# Substitutions in a minibinder against a VOC domain-containing protein

The target is a VOC domain-containing protein from unclassified Acidobacteriota.

Target sequence: MPQGHRTVTPFIHPRGVPSYIDFLTRAFSAVEEFRHEVQGLIMHARIRIGDGAIEMADTKGRAEPMKTAFYLYVADCDALYQQAVSAGATPLSPPVDQWYGDRVGSVQDAMGITWYIARPA

Starting binder sequence: GYIVTVSVRDEDGEVKTKTLDIEEASEDDVEEYLNLISEGIGELTRDEKQEVIKAVREGKLTKEEAIFLFSLAYDPEGRDPYEALREVLRRR

This is the structural model for those sequences.
């Protein structure tokens, strides 16, 4: 069992996996745990953000990209939101206190994935 | 050449990287590479890894086929590398 895996691990197919990993590193302080490359094509990579991981591969169009969203719980959502915007993510909503106690902002990345960046109540 | 690279980061934060040209690599280099792949995906037992390595040494698999079989866990087409290996071995 790979270290830190949970029963459900997202697997995505971004266009340009190396540059997407660079974005995740800058935007969310992601840590690359594993990379397997054949002739310049990323066959598999595992990227960790906090205690969760996202896996990805470049399939040259063999699998259709699927747009989705991720919800991040972090201690300082304002700082991470700004870090993501500074890394090139498009702001969708600045962090705002919600009636249920969470503070939530959101951005969208170049792959079309939405990231909710939240401080829990 | 035919260039492959694997990088694995452990719990202590140390990164192990192996790059090789399959066309020029020794069998020991391929074994080390396959061991790193297995550390990253975590699906093959030690016995299964040694069976694949032995098949490469015996000429029953190309180095590319062996690396591909270890990689199949993330193939969206869903090919099972253990079943693919058994199929190749059955054809001998």
């Amino acid at each position: 069992m790979p270290q830190g895996h949970r029963t459900v691990t997202p697997f995505i197919h971004p266009r340009g996996v190396p540059s997407y990993i660079d974005f995740l590193t800058r935007a969310f302080s992601a840590v690359e745990e594993f990379r397997h490359e054949v002739q310049g094509l990323i066959m598999h990579a595992r990227i960790r953000i906090g205690d969760g991981a996202i896996e990805m591969a470049d399939t040259k169009g063999r699998a259709e990209p699927m747009k989705t969203a991720f919800y991040l719980y972090v201690a300082d959502c304002d700082a991470l939101y700004q870090q993501a915007v500074s890394a090139g993510a498009t702001p969708l909503s600045p962090p705002v206190d919600q009636w249920y106690g969470d503070r939530v902002g959101s951005v969208q990345d170049a792959m079309g994935i939405t990231w909710y960046i939240a401080r829990p109540a | 050449g035919y260039i492959v690279t694997v990088s694995v980061r452990d719990e202590d934060g140390e990164v192990k990287t192996k790059t090789l040209d399959i066309e020029e690599a020794s069998e020991d280099d391929v074994e080390e590479y396959l061991n790193l792949i297995s550390e990253g995906i975590g699906e093959l037992t030690r016995d299964e890894k040694q069976e694949v390595i032995k098949a490469v040494r015996e000429g029953k698999l190309t180095k590319e086929e062996a690396i591909f079989l270890f990689s199949l866990a993330y193939d969206p087409e869903g090919r099972d590398p253990y079943e693919a290996l058994r199929e190749v071995l059955r054809r001998r």

Every structure and effect below is a computational prediction, with no experimental confirmation.

## Round 1: Y2V/K63P

The short version for Y2V/K63P: likely better binding. Binder Y2, in a loop just before the first strand, rests against target V38 and Q39. The smaller valine keeps only Q39, so a large ring seems unnecessary here. Binder position 63, in helix 3, makes no lasting contact as lysine or proline, and binder V6 moves from target F34 to H36. The contacts do not explain the gain. This variant becomes the current lead.

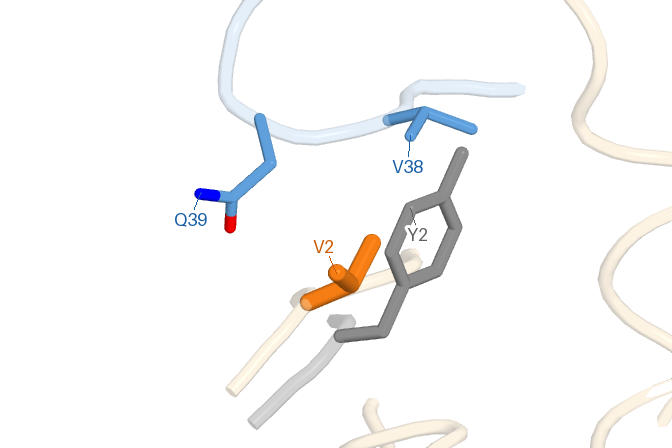
Y2V beside target V38 and Q39, with the old side chain in gray, the new one in orange and target residues in blue. Each close-up shows one of several predicted models, with close polar atoms joined by dashes; only those that persist from model to model count as bonds in the text.

## Round 2: V4S/G40Y/G78S

Consider V4S/G40Y/G78S. Relative to the current lead, predicted affinity is lowered. On the binder's first strand, S4 preserves valine's contact with target V38 and adds a hydrogen bond to the backbone of target E37. In helix 1, binder G40 has a backbone hydrogen bond to target R46; tyrosine instead lies against R46 and target F34, while binder I41 loses F34. Binder loop position 78 stays off the interface. The new contacts look reasonable, and no single substitution can be blamed.

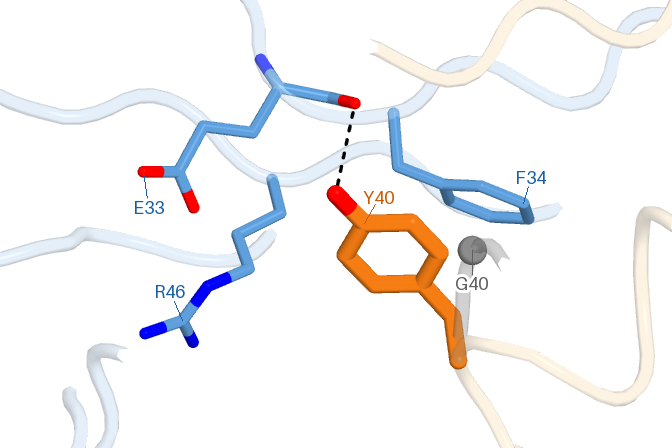
G40Y with target E33, F34 and R46.

## Round 3: V30I/G40Y

The modelled interface of V30I/G40Y is likely worse than that of the current lead. Binder position 30, in helix 1, has no consistent target contact with either side chain. Binder Y40 again trades glycine's hydrogen bond for contact with target F34, and binder I41 again loses that ring. Binder V6 and Y33 also stop packing against target H36. In this pose, the tyrosine may displace as much useful contact as it supplies.

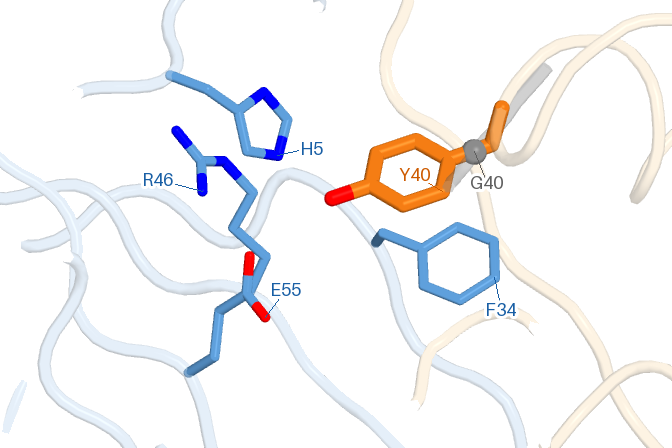
G40Y with target H5, F34, R46 and E55.

## Round 4: G40Y/K49Q

The thing to know about G40Y/K49Q is that it strengthens the predicted interaction. Binder Y40 once more replaces the bond to target R46 with packing on F34, and position 49, in binder helix 2, has no steady contact before or after. This time the binder shifts on the target, bringing helix 3 into play: binder I67 meets target Q39, and binder F70 meets target V38 and M43.

That added packing plausibly explains the gain. Since G40Y also appears in two losing variants, its value seems to depend on its companions and the pose. The pair enters the current lead.

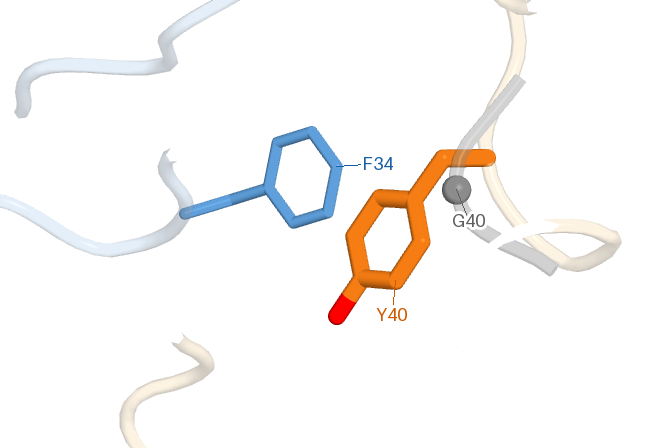
G40Y near target F34, with the old binder laid onto the new pose.

## Round 5: V4R/S7R/E43K

Next is the V4R/S7R/E43K variant. Predicted verdict: a severely impaired binder. In the current lead, binder V4 touches target V38, binder S7 pairs backbone to backbone with target R35, and binder E43, in helix 2, hydrogen bonds to target H36 and H44. The variant cannot be placed on the target with confidence. Three new positive charges, near a surface bearing R35 and two histidines, may be incompatible with this fit.

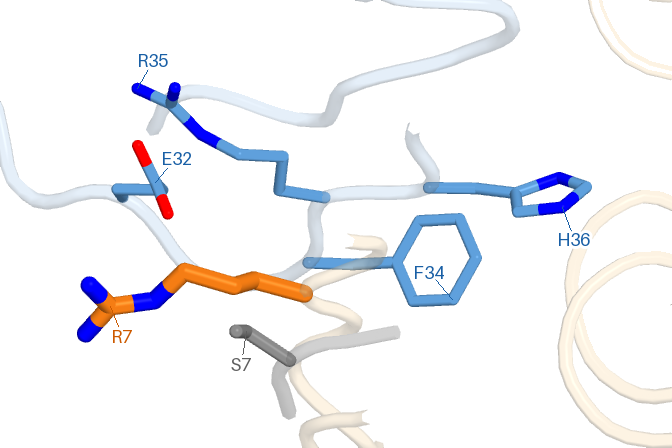
S7R with target E32, F34, R35 and H36, the variant laid onto the earlier design's pose.

## Round 6: E43D/F70L

The short version for E43D/F70L: likely much worse binding. Aspartate keeps the charge of binder E43 but is one carbon shorter, and the hydrogen bonds to target H36 and H44 disappear. Leucine gives up binder F70's packing on target V38 and M43 and only grazes H36. Both substitutions conserve chemical character, yet both appear to lack the reach these contacts need.

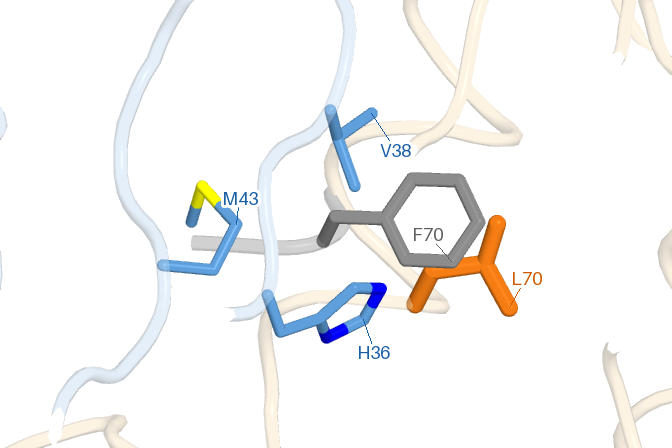
F70L with target H36, V38 and M43.

## Round 7: E11R/I67H/P76K

Consider E11R/I67H/P76K. Predicted affinity falls far below that of the current lead. In the binder's loops, R11 makes fuller contact with target Q3 than glutamate does, while K76 loses proline's contact with target A63. Binder H67 abandons target Q39 for F34, H36, M43 and H44, hydrogen bonding to H36. Meanwhile, binder F70 loses target V38 and M43. A well-connected new residue can accompany a poorer design, perhaps because its neighbors are pulled out of place.

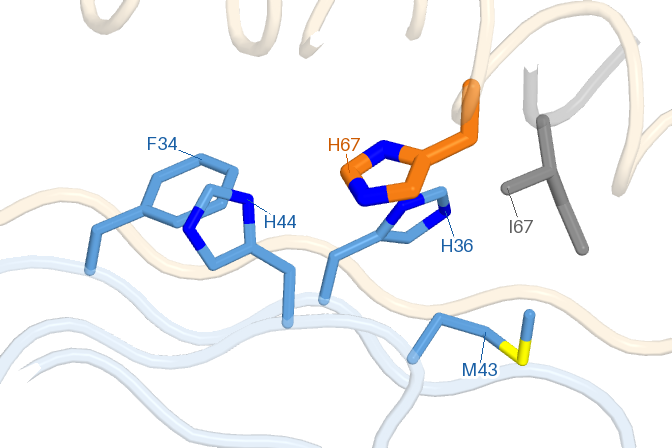
I67H with target F34, H36, M43 and H44, the old binder laid onto the new pose.

## Round 8: V2L/V6T

The modelled interface of V2L/V6T is likely far worse than that of the current lead. Binder L2 settles against target Q39, which valine only brushes in this pose. Threonine resembles binder V6 in shape, but swaps its packing on target F34 for a hydrogen bond to H36. Binder F70 also loses target V38 and M43. The new polar contact seems a poor exchange for the lost hydrophobic ones.

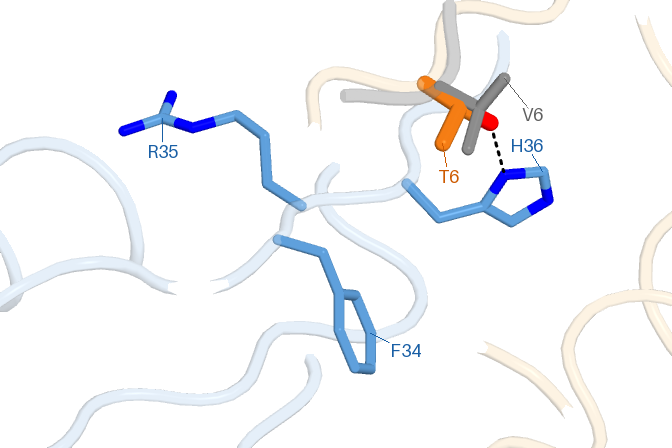
V6T with target F34, R35 and H36.

## Round 9: E11Y/L72M

The thing to know about E11Y/L72M is that it weakens the predicted interaction. Binder position 11 only skims target Q3, and position 72, in helix 3, only skims target R62, both before and after. A backbone hydrogen bond between binder S71 and target R62 disappears, but otherwise the contacts offer little explanation.

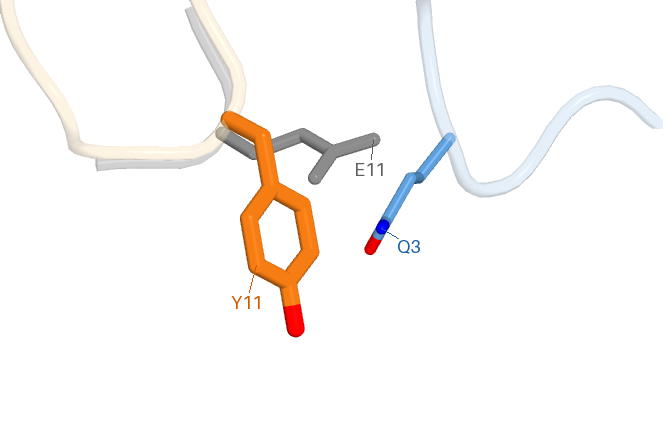
E11Y beside target Q3.

## Round 10: S7T/I41Y/E43Y

For the S7T/I41Y/E43Y variant, the predicted verdict is a greatly impaired binder. Binder T7 preserves the backbone pairing with target R35. Binder I41, in helix 1, is marginal to the interface, whereas Y41 packs against target F34 and H44 and hydrogen bonds to H36 and H44. Binder Y43 loses glutamate's bonds to those same histidines.

Binder I67 and F70 also let go of target Q39 and V38, respectively. Even with a new salt bridge from binder E77 to target R62, the rearrangement apparently costs more than it returns.

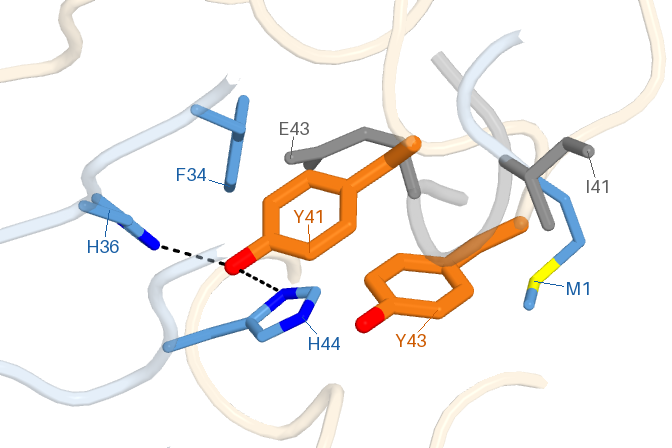
I41Y and E43Y with target M1, F34, H36 and H44, the old binder laid onto the new pose.

## Round 11: V4S/V30I/E48Y

The short version for V4S/V30I/E48Y: likely better binding. Binder S4 keeps valine's contact with target V38, and its small hydroxyl-bearing side chain suits the strand edge, where it gains a hydrogen bond to the backbone of target E37. Binder I30 and Y48, the latter in helix 2, make no lasting target contact, like the residues they replace.

Elsewhere, binder Y40 gains a hydrogen bond to target E55, and binder Y74, in helix 3, gains packing on target F34 and a hydrogen bond to H36. These better-seated tyrosines may account for the gain. V4S and V30I each appear in an earlier losing variant, and none of the three substitutions is tested alone. All join the current lead.

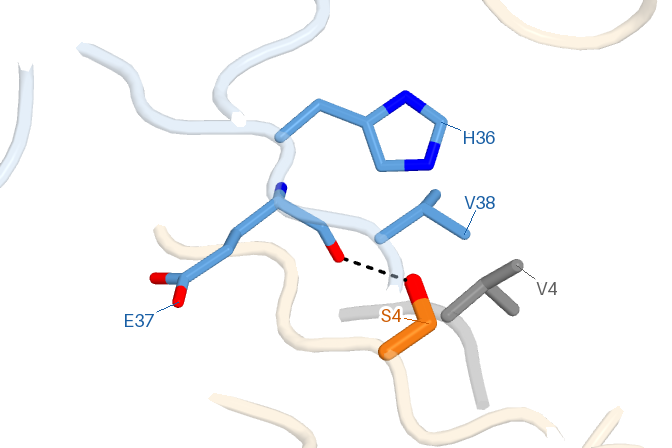
V4S with target H36, E37 and V38.

## Round 12: V6H/I67P

Consider V6H/I67P. Relative to the current lead, expected affinity drops sharply, and no reliable pose emerges. Binder V6 had covered target F34, while binder I67 had nestled against target Q39, L41 and M43. Histidine puts a larger, polar ring into a hydrophobic contact, and proline removes a backbone hydrogen bond donor within a helix. Either could be disruptive.

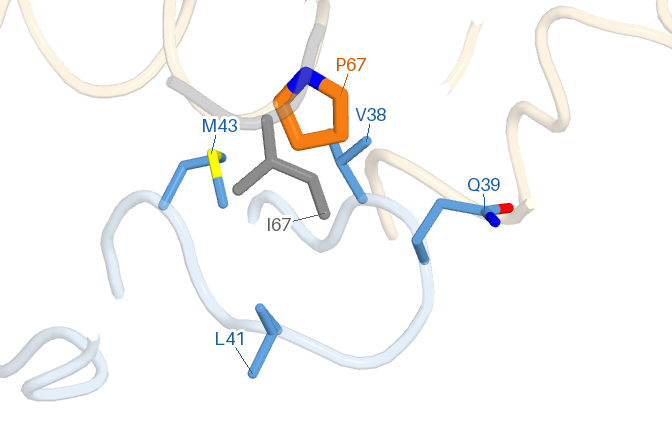
I67P with target V38, Q39, L41 and M43, the variant laid onto the earlier design's pose.

## Round 13: V2M/I37E

The modelled interface of V2M/I37E is likely much worse than that of the current lead. Binder M2 retains target Q39 and also reaches V38. In helix 1, binder I37 packs against target H36; glutamate instead hydrogen bonds to it and lies against F34. Although contacts are added, placing a carboxylate against an aromatic face may carry a heavy cost in lost hydration.

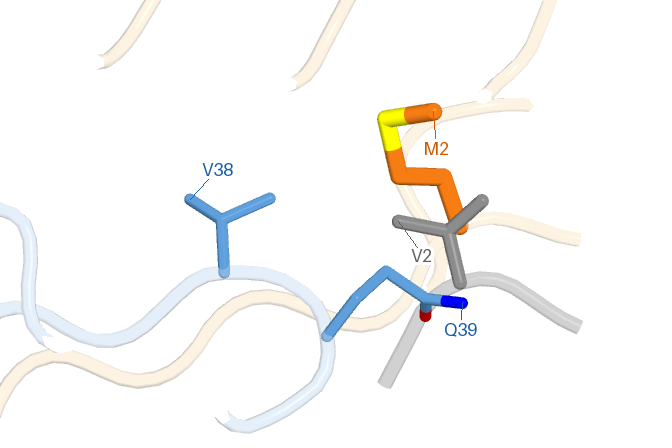
V2M with target V38 and Q39.

## Round 14: V6I/S7K/I37A

The thing to know about V6I/S7K/I37A is that it greatly weakens the predicted interaction. Binder I6 packs on target H36 rather than F34. Binder K7 keeps the backbone pairing with target R35 but brings like charges close, and A37 loses isoleucine's contact with target H36. Binder S4 also leaves target E37 and V38. Together with the previous round, this suggests that binder position 37 needs hydrophobic bulk, though neither round isolates it.

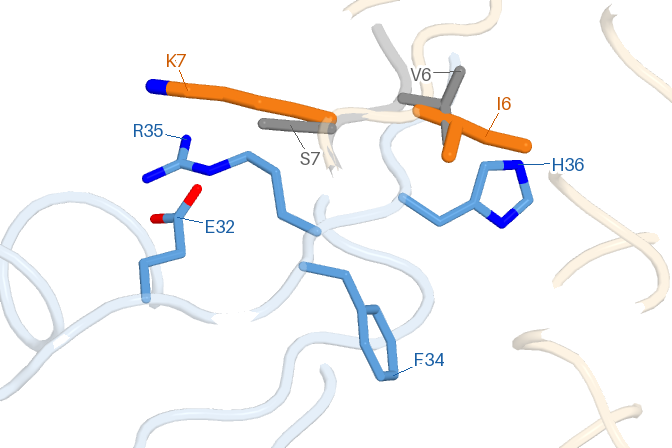
S7K and V6I with target E32, F34, R35 and H36.

## Round 15: R9Y/Y33S/Y40K

Next is the R9Y/Y33S/Y40K variant. Predicted verdict: a much poorer binder, with no dependable pose. Three contact residues change at once. Binder R9, on the first strand, had touched target V31 and E33 and bonded to the backbones of E32 and E33. Binder Y33, in helix 1, had hydrogen bonded to target H36. Binder Y40 had packed against target F34, H44 and R46 while bonding to E55. Lysine lacks that broad ring and may be repelled by target R46.

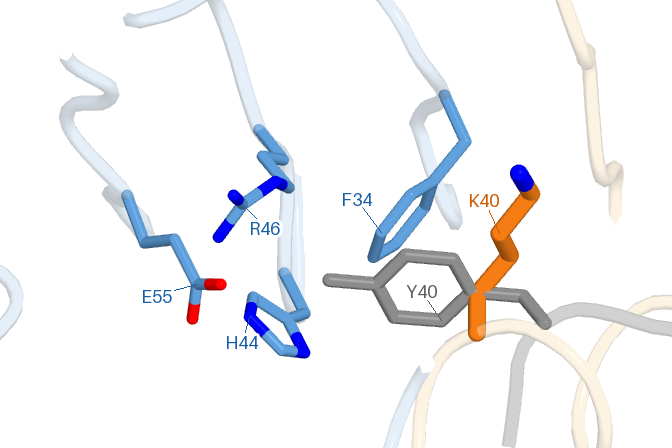
Y40K with target F34, H44, R46 and E55.

## Round 16: S7L/I67K/Y74E

The short version for S7L/I67K/Y74E: likely far worse binding. The variant's position on the target is uncertain. Leucine adds bulk where binder S7 pairs with target R35, and lysine brings charge to binder I67's site beside target L41 and M43. Glutamate removes the binder Y74 ring, which spans target F34, H36, M43 and H44. Charging two packing positions of helix 3 is a plausible cause.

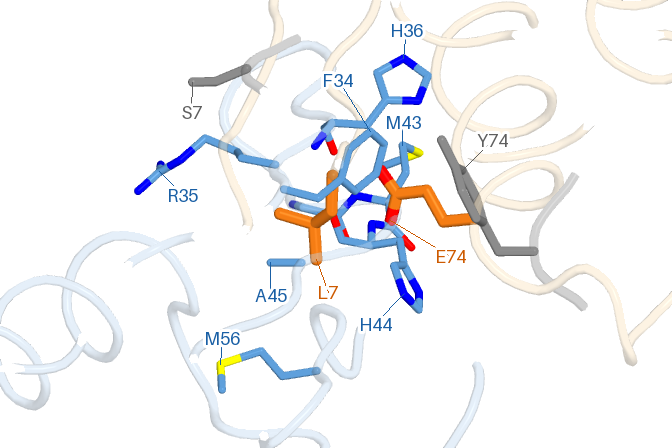
Y74E and S7L with target F34, R35, H36, I42, M43, H44, A45 and M56, the variant laid onto the earlier design's pose.

## Round 17: V6D/V8N/Y40L

Consider V6D/V8N/Y40L. Predicted affinity is far lower than for the current lead, and no trustworthy complex forms. Binder V6 and V8, on the first strand, and binder Y40 had all packed against target F34. Aspartate and asparagine make that cover polar and favor strands less than valine does, while leucine cannot supply tyrosine's hydrogen bond to target E55. The hydrophobic cluster around F34 probably comes apart.

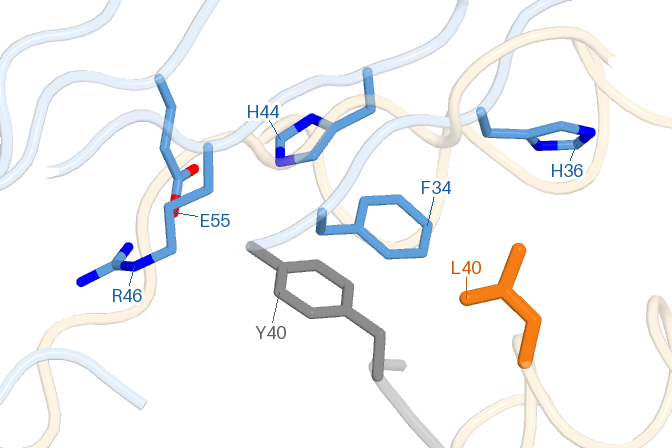
Y40L with target F34, H36, H44, R46 and E55, the variant laid onto the earlier design's pose.

## What the target wants

The best design is the round 11 variant, carrying Y2V/V4S/V30I/G40Y/E48Y/K49Q/K63P. Its interface is modelled with confidence, and it is predicted to bind far better than the starting binder.

Final binder sequence: GVISTVSVRDEDGEVKTKTLDIEEASEDDIEEYLNLISEYIGELTRDYQQEVIKAVREGKLTPEEAIFLFSLAYDPEGRDPYEALREVLRRR

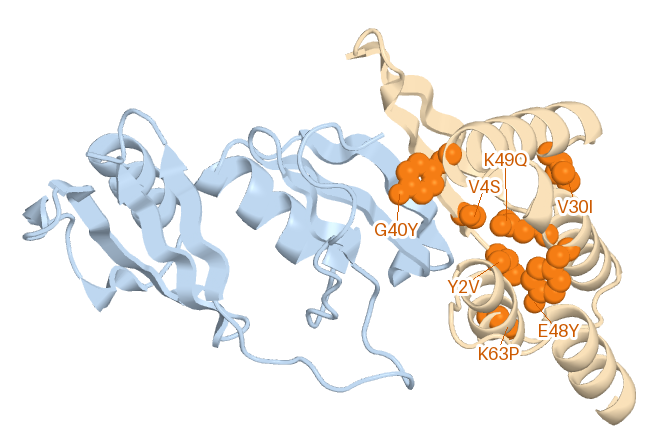
The final complex, with the target in pale blue, the binder in pale orange and side chains that differ from the start as orange spheres.

The predictions favor a binder strand that pairs with the target's backbone: binder I3, T5, S7 and R9 bond to target Q39, E37, R35 and E33, respectively. Serine suits binder positions 4 and 7, and every variant replacing S7 fares much worse.

They also favor hydrophobic and aromatic cover over the adjoining face. Binder V6 and V8 meet target F34, binder I37 meets target H36, and binder I67 and F70 cover the patch around target V38, L41 and M43. Tyrosines at binder positions 40 and 74 combine ring packing with hydrogen bonds to target E55 and H36, respectively, and binder Y33 also bonds to H36. Binder E43 makes no steady contact in the final model, but all variants replacing it fare badly.

Because substitutions always come in groups, these preferences remain inferences. The predictions argue against charged or polar replacements at binder positions 6, 8, 37 and 67, against removing the rings at 40, 70 and 74, and against new hydrogen bonds bought at the expense of packing around target F34, V38 and M43.